User: Here are the bacterial chemotaxis protein CheW and an 80-residue minibinder.

Target: MNDKIARYMLFNCGERRYAVDVEAVDEISEMLAEHLIPDSPRFLRGVVNIHGKIAALLDLSMYLGTGQVKNGRNLLLLKIPETCLALIVTQMERIIFDDDIIASDPGSSEFEKAVLTLADGRVSLLELNSLVLSIEKALAL

Starting design: RRRRLSREQKRIAVEIIEALFEEAGGDDEDEEYDEDYAIEVLKKSAKDPIFGPLFGDDIDELIELLRRRRRRRRRRRRRR

In silico complex, binder last:
């Protein structure tokens, strides 16, 4: 029995390692020219056009209060109902499978679904639904 | 409370929208980023709960500003 089912896409924002469900990934693009919309929140670094999809760019490190993504190399377009949101990524790592996960512990915040222990370290699995709802609330005020 | 853009911010927003579609539409000397397509994408994006609020209640005005700039560019090209 081979349990090679792809589970998560790993990436870095700054020096922090994150993961999202592979099914939540729409597209990975090279960094594009970002266009800052006037009077927008600082954690939304701008907007881009990714193959006809206009996405807002989230600086996850700014939103989570862990810093700022300075040398983003990629954009990770998320597959989220009704919204077009991309993460600014310092470095894309790799896809991991069920058998790559040594342990899974509960996350420590509403935006951290779990902490996964892999052979090469730990990674924070994002709670995307909570993250998106939080951003929507911040903008609706 | 939805955010409202000042007149200057609206002009900047229109320039950003044009740049977004010119970059995606290519590098030729034609003005042919597809302005009708861009307007349709903007209308869909206005319903986006993250993107829409960035433009606030001004999306229809931004679309009209884009159309005026398109009419000006078409006049210039026909004069050649």
């Amino acid at each position: 029995m081979n349990d090679k089912i792809a589970r998560y896409m790993l990436f870095n924002c700054g020096e922090r390692r994150y993961a999202v469900d592979v099914e939540a990934v729409d597209e990975i693009s090279e960094m594009l020219a970002e266009h800052l919309i006037p009077d927008s929140p600082r954690f939304l670094r701008g907007v881009v056009n990714i193959h006809g999809k206009i996405a807002a760019l989230l600086d996850l490190s700014m939103y989570l209060g862990t810093g700022q993504v300075k040398n983003g190399r990629n954009l990770l377009l998320l597959k989220i109902p009704e919204t077009c949101l991309a993460l600014i990524v310092t470095q894309m790592e790799r896809i991991i499978f069920d058998d790559d996960i040594i342990a899974s512990d509960p996350g420590s915040s509403e935006f951290e679904k779990a902490v996964l222990t892999l052979a090469d370290g730990r990674v924070s699995l994002l709670e995307l639904n909570s993250l998106v709802l939080s951003i929507e609330k911040a903008l609706a005020l | 409370r939805r955010r409202r853009l000042s007149r200057e911010q609206k002009r900047i927003a229109v320039e950003i929208i044009e740049a977004l579609f010119e970059e995606a539409g290519g590098d030729d000397e034609d003005e042919e980023y597809d302005e009708d397509y861009a307007i349709e994408v903007l209308k869909k994006s206005a319903k986006d709960p993250i993107f829409g609020p960035l433009f606030g209640d001004d999306i229809d005005e931004l679309i009209e500003l884009l159309r005026r700039r398109r009419r000006r560019r078409r006049r210039r090209r026909r004069r050649r």

How does the binder sit?

Expert: Every structure and binding effect here is computed, not measured. The binder's first helix lays I12, I16, L20 and F21 across the target's H35–P38 loop and strand residues V47, V48 and I54. From its third helix, I50, F51, L54 and F55 cover a hydrophobic patch that includes target I37, V47, L85, I135 and L139. Each mutant is compared with the parent sequence, the best design so far, and swaps always name binder residues.

User: What's R3D/E23R/P49Q/I50L likely to do to binding? R3 and E23 hydrogen-bond to the target's P38 backbone and H35, P49 meets target E82, T83 and E136, and I50 meets target L85, I135 and L139.

Expert: Likely diminish it greatly. No reliable pose emerges, so the cause is uncertain, though R3D would put an acid beside target D39.

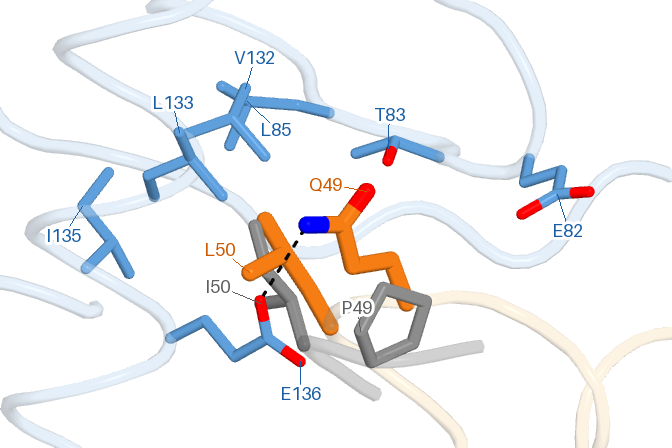
I50L and P49Q near target T83, L85 and I135, with old side chains gray, new ones orange and target residues blue. Here and below, any dashes link polar atoms that lie close in one sampled model; the text goes by what most predictions agree on, which may be fewer bonds.

User: Comment on whether R1M/I12V/D48E/L54F favours or disfavours binding. R1 has no steady partner, I12 and L54 touch target P38 and I37, and D48 hydrogen-bonds to target T83 and C84.

Expert: It strongly disfavours predicted binding. The binder's placement becomes uncertain, leaving no contacts to explain why.

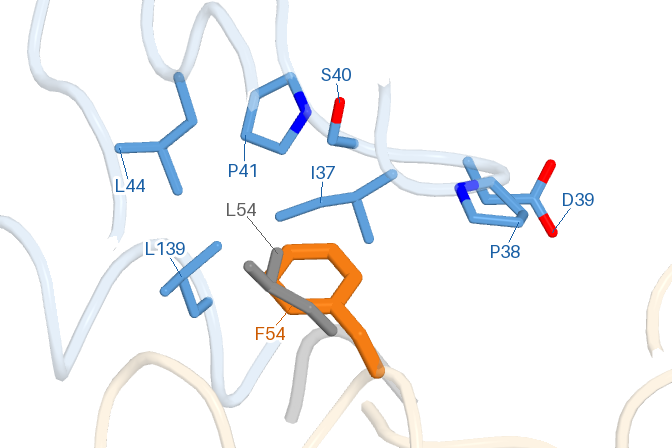
L54F near target I37, S40 and L44.

User: What does A19K/F51L do to affinity? A19 grazes target H35, and F51 rests on target V47 and I54.

Expert: Raises it, by prediction, so this becomes the parent sequence. K19 lies against target H35, and L51 reaches target I54, A55 and A56. Leucine may fit this strand surface better than a rigid ring, though either swap could be responsible.

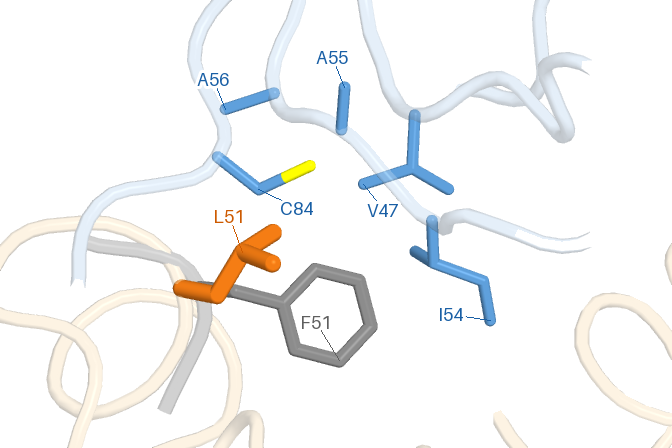
F51L among target V47, I54, A55 and A56.

User: Would replacing the parent sequence with K19N/L51T, which changes both those contacts, improve our hit?

Expert: No, it's a lateral change in the prediction, and the parent stays. N19 only brushes target H35, while T51 keeps target A55 and A56 but loses I54. A small, uncharged side chain seems tolerable at 51.

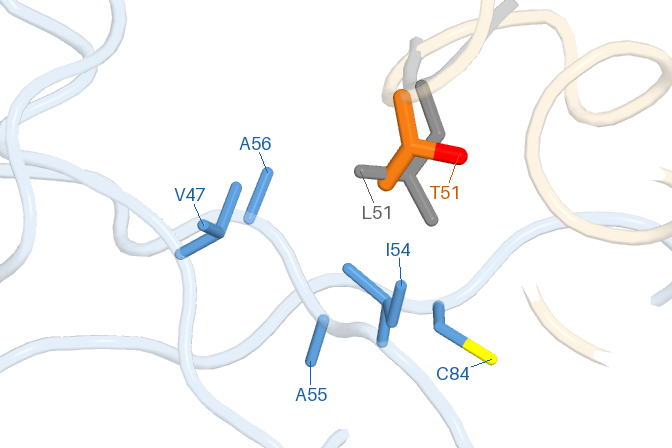
L51T beside target I54, A55 and A56.

User: What happens when the binder carries R1M/L5F/D27N/D48M? R1 and L5 skim target A140 and P38, D27 has no lasting contact, and D48 touches target T83 and bonds to C84's backbone.

Expert: Binding probably improves, and these swaps are carried forward. M1 nestles against target P41 and L139, forming a backbone hydrogen bond with the latter. F5 covers target P38, M48 meets target C84, and N27 stays free. Burying more nonpolar surface may be the benefit.

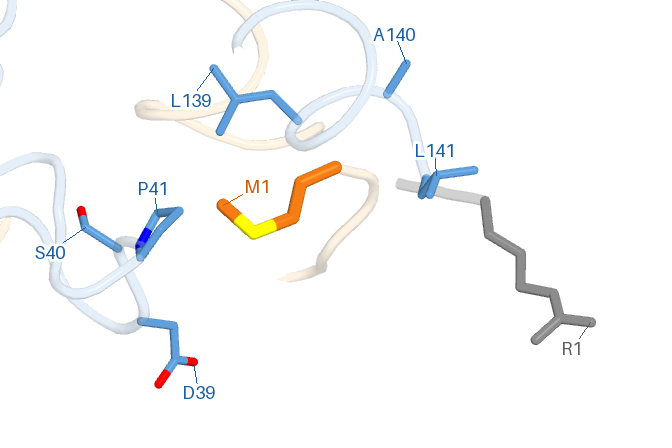
R1M near target P41 and L139, with the old binder laid onto the new pose.

User: Would R3K/L20Y/F21V/P53N hurt the binder's grip? R3 bonds to the target's P38 backbone, L20 sits among target H35, V47 and V48, and F21 and P53 touch target I54 and L139.

Expert: Yes, it's predicted to weaken binding severely, with no dependable pose. Tyrosine might crowd the site at 20, but that is a guess.

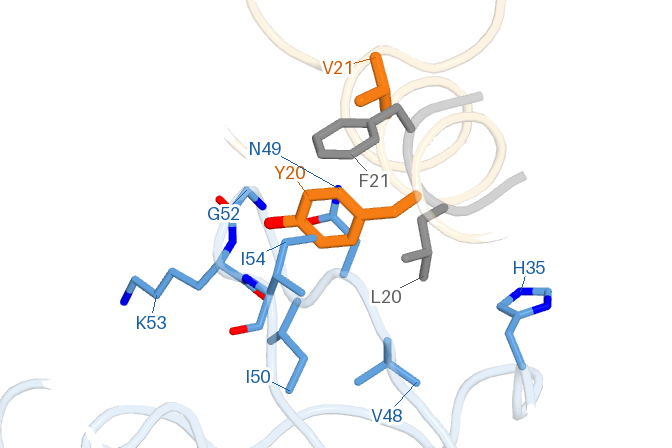
L20Y and F21V near target H35, N49 and I54, with the mutant laid onto the earlier pose.

User: What's M1F/F5Q/I50V/L51E likely to do? M1 touches target P41 and L139, F5 covers target P38, I50 meets target L85, I135, E136 and L139, and L51 meets target I54–A56 and C84.

Expert: Likely diminish binding sharply. The complex can't be modelled with confidence. One suspect is L51E, which would bring a charge onto a nonpolar surface.

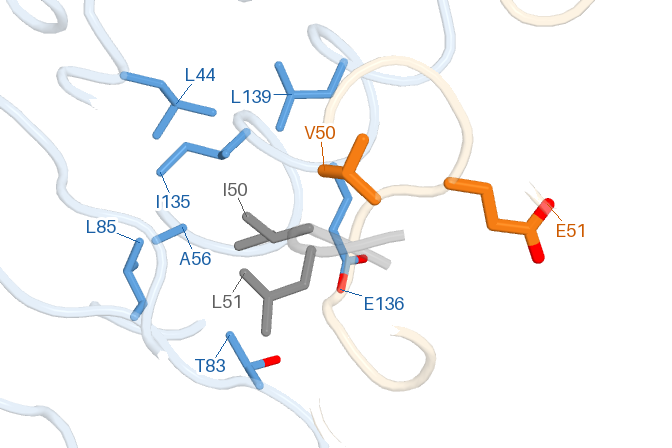
I50V and L51E near target A56, L85 and I135.

User: Does I16V/E31M favour or disfavour binding? I16 lies on target H35 and I37, while E31 has no regular partner.

Expert: It's predicted to do neither, so the parent stands. V16 keeps target H35 and lets go of I37, suggesting that isoleucine's extra carbon adds little. M31 finds no partner either.

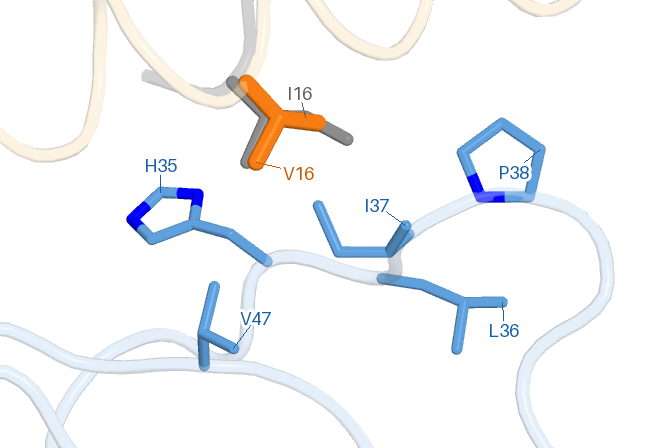
I16V beside target H35 and I37.

User: What does M1R/L62Y do to affinity? M1 holds target P41 and L139, and L62 makes no steady target contact.

Expert: Lowers it, as modelled. Neither new residue engages the target, and binder L54 slips off target L44. Arginine seems a poor match for the nonpolar spot methionine covers, though Y62 could act indirectly.

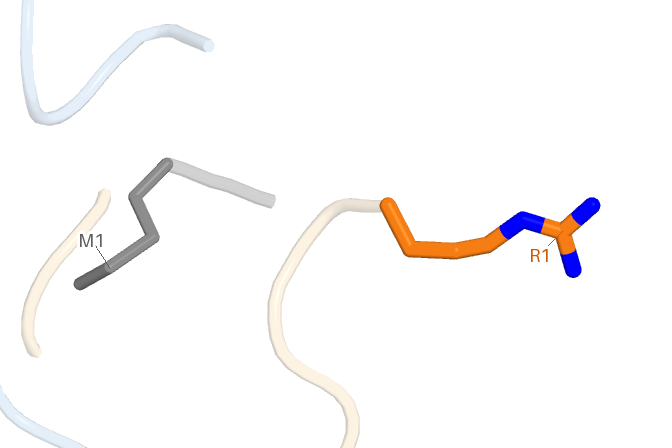
M1R, with the old binder laid onto the new pose and no target residue close enough to draw.

User: Would I16S/L20F improve our hit? I16 touches target H35 and I37, and L20 touches target H35, V47 and V48 while its backbone bonds to N49.

Expert: No, it's a predicted setback. S16 trades its packing for a hydrogen bond to the target's L36 backbone. F20 spreads onto target N49 and I54 but loses its backbone bond, and binder K19 and F21 lose their contacts. The ring may be displacing its neighbours.

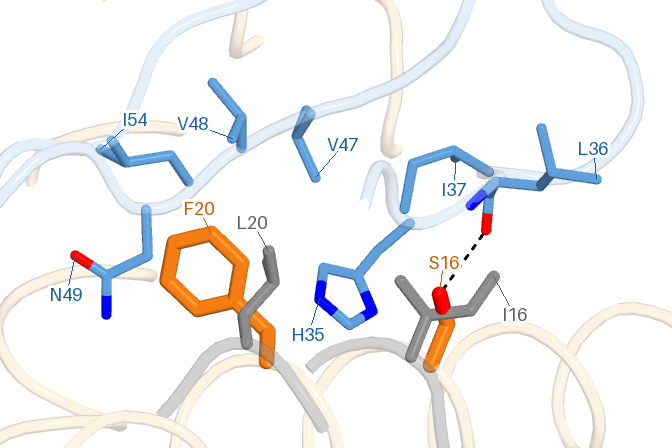
L20F and I16S near target H35, L36, N49 and I54.

User: What happens with I16M/F21L/I50V/L54I? I16 rests on target H35 and I37, F21 on target I54, L54 on target L44, and I50 on target L85, I135, E136 and L139.

Expert: Binding probably deteriorates a great deal. V50 retains only target I135, M16 only target H35, and L21 scarcely reaches target I54, although the isoleucine at 54 adds target I37. Thinner hydrophobic packing is a plausible cause.

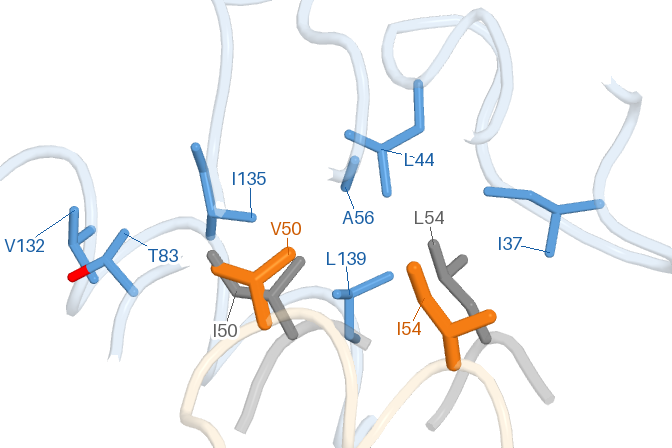
I50V and L54I near target I37, L44 and I135.

User: Would E23M/P49K hurt the grip? E23 hydrogen-bonds to target H35, and P49 leans on target E136.

Expert: No, predicted binding holds steady, and the parent is kept. M23 loses its partner, while K49 adds contact with target E82 and T83, including a backbone bond to E82. The effects may cancel, or both may be small.

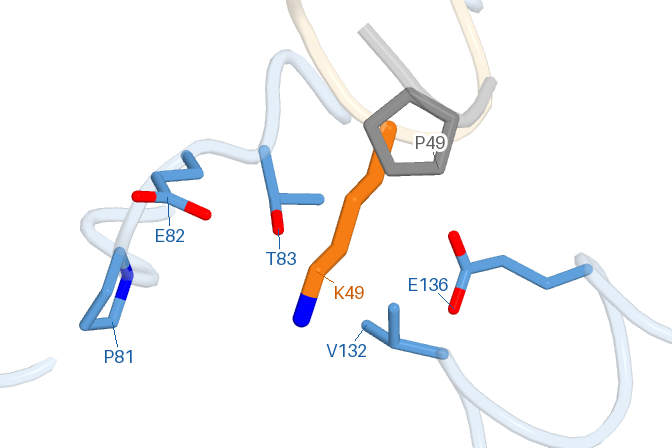
P49K near target E82, T83 and E136.

User: What's M1F/I16T/K19R/Y37K likely to do? M1 sits on target P41 and L139, I16 on target H35 and I37, and K19 on target H35, while Y37 grazes target G52.

Expert: Likely nothing, so the parent remains. F1 covers the same pair as methionine, suggesting either hydrophobic residue serves. T16 keeps target H35 and bonds to L36's backbone, R19 only skims target H35, and K37 has no steady contact.

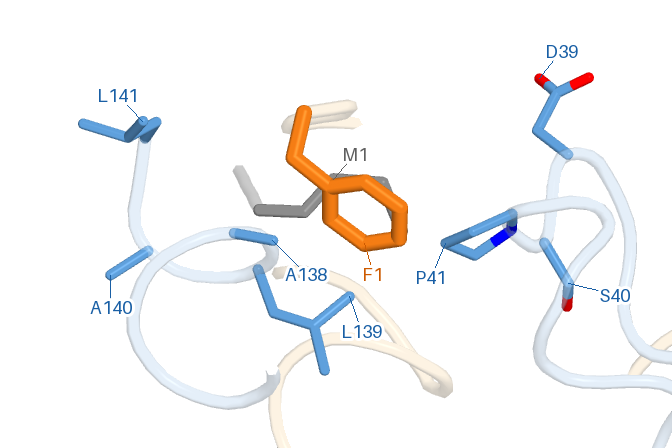
M1F beside target P41, L139 and L141.

User: Does R3F/Y37T/P49N/L54Y favour or disfavour binding? R3 bonds to the target's P38 backbone, Y37 brushes target G52, and P49 and L54 touch target E136 and L44.

Expert: It heavily disfavours binding in the prediction. F3 gives up its bond and moves to target L139, and T37 is out of contact. Yet N49 hydrogen-bonds to target E82 and T83, and Y54 to target S40 while covering I37, L44 and V47. These contacts don't explain so large a drop.

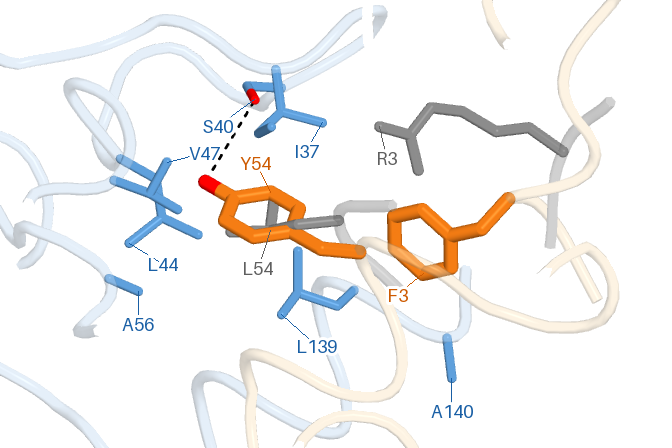
L54Y and R3F near target I37, S40, L44 and L139.

User: What does Y37M/L51E do to affinity? Y37 just reaches target G52, and L51 lies on target I54–A56 and C84.

Expert: Lowers predicted affinity drastically, leaving no trustworthy pose. Since lysine at 37 is tolerated in another mutant and both L51E mutants fare badly, burying the glutamate is the likelier problem.

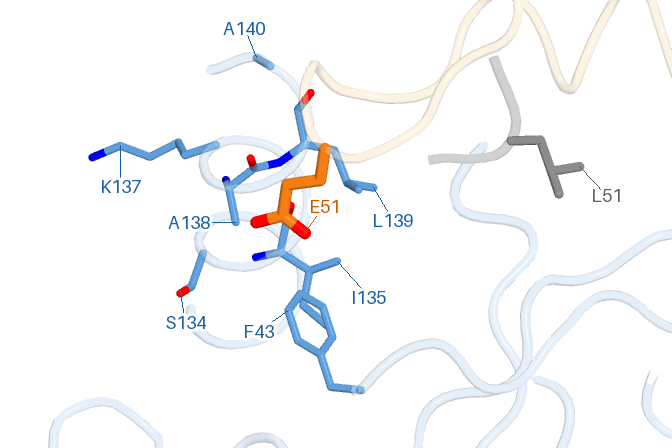
L51E near target F43, I135 and L139, with the mutant laid onto the earlier pose.

User: Would I16V/A24M/S45Q/P53G improve our hit? I16 touches target H35 and I37, A24 and P53 touch target N49 and L139, and S45 has no steady partner.

Expert: Yes, a predicted improvement, making this the parent sequence. Q45 hydrogen-bonds to the target's I54 backbone and lies against I54 and C84. M24 also covers target I54, which binder F21 leaves. V16 keeps target H35, and G53 hardly meets target L139. I16V looks neutral elsewhere, so the longer side chains at 24 and 45 plausibly help by reaching the strand.

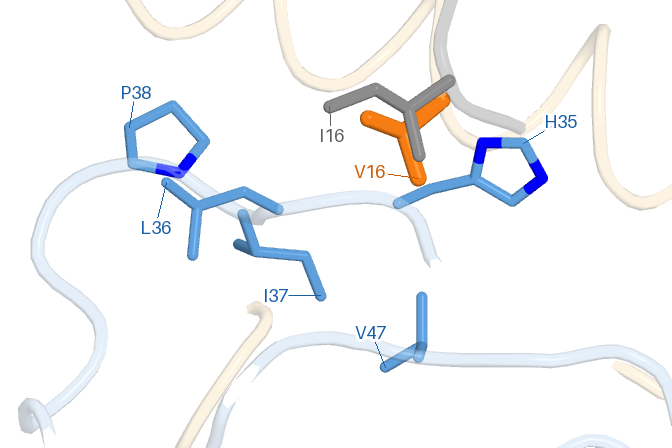
I16V near target H35, L36 and I37.

User: What happens with K19S/Q45V/M48Y/F55M? Q45 has that backbone bond, while K19, M48 and F55 touch target H35, E82 and I37, respectively.

Expert: Binding probably deteriorates. V45 can't make a side-chain hydrogen bond and loses contact, while S19 and M55 barely reach their partners. Y48 adds target C84, apparently too little to compensate.

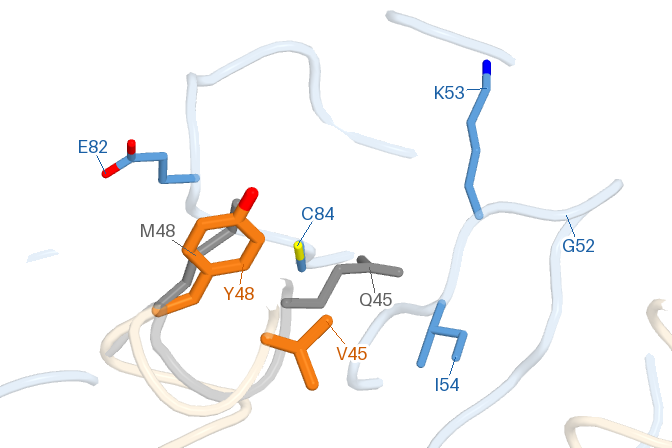
Q45V and M48Y near target I54, E82 and C84.

User: Would Q9H/A13V hurt the grip? Q9 rests on target P38 and hydrogen-bonds to D39, and A13 skims target P38.

Expert: No, binding is expected to hold steady, and the parent stays. H9 preserves both interactions, presumably because histidine can also donate a hydrogen bond. V13 gains target I37 and P38, but binder L54 loses target I37.

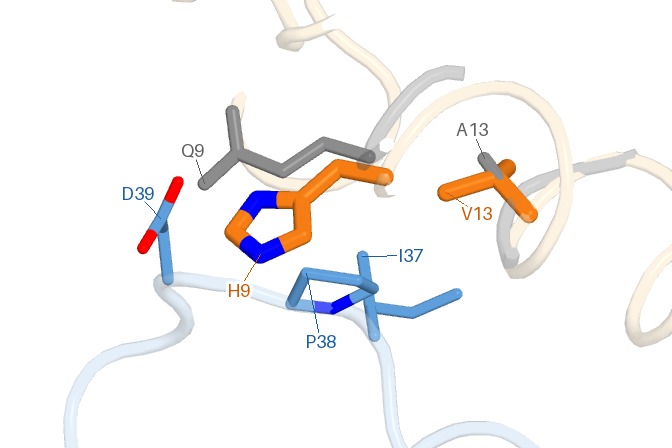
Q9H and A13V beside target I37, P38 and D39.

User: What's Q9E/R70G likely to do? Q9 engages target P38 and D39, and R70 has no lasting contact.

Expert: Likely diminish binding. E9 stays on target P38 but loses the bond to D39, whose negative charge probably repels it. G70 makes no contact, though glycine could loosen its helix.

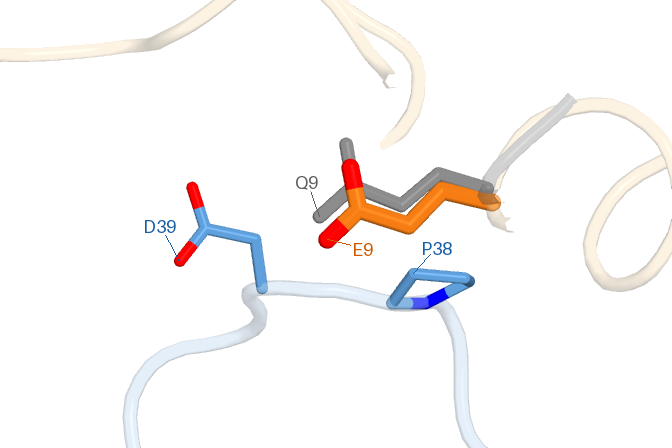
Q9E beside target P38 and D39.

User: Which design comes out best, and what does this target want?

Expert: The best combines A19K/F51L, R1M/L5F/D27N/D48M and I16V/A24M/S45Q/P53G. Its interface is confidently modelled, and its predicted binding is far better than the starting design's.

Final design: MRRRFSREQKRIAVEVIEKLFEEMGGNDEDEEYDEDYAIEVLKKQAKMPILGGLFGDDIDELIELLRRRRRRRRRRRRRR

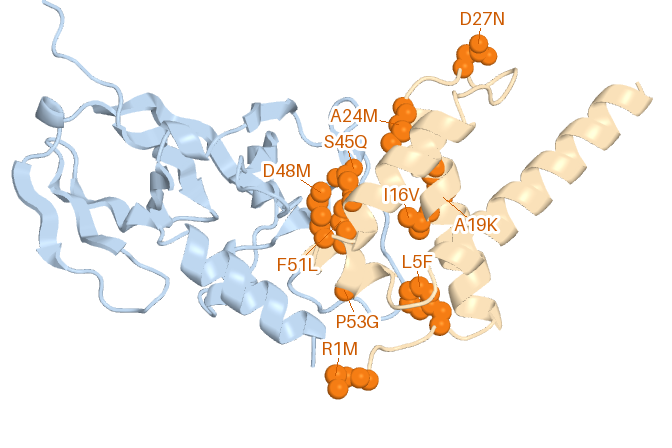
The final complex, with the target pale blue, the binder pale orange and side chains that differ from the start as orange spheres.

The predictions favor broad hydrophobic coverage, though grouped swaps make each position's role an inference. Binder L20, M24 and L51 cover the target's strands around I54, binder I50 meets target L85, I135 and L139, and binder L54 and F55 cover target I37. F5 and I12 lie on target P38. Position 16 accepts isoleucine, valine or threonine. Methionine or phenylalanine appears to suit position 1, although M1 has no steady contact in the final model.

Around this core, the predictions favor hydrogen-bond donors: glutamine or histidine at 9 for target D39, arginine at 3 for that loop's backbone, and glutamine at 45 for the target's I54 backbone. They argue against acids at 51 or near target D39, aromatic rings at 20 or 54, and changing I50, since every mutant with one of those swaps fares worse than its parent.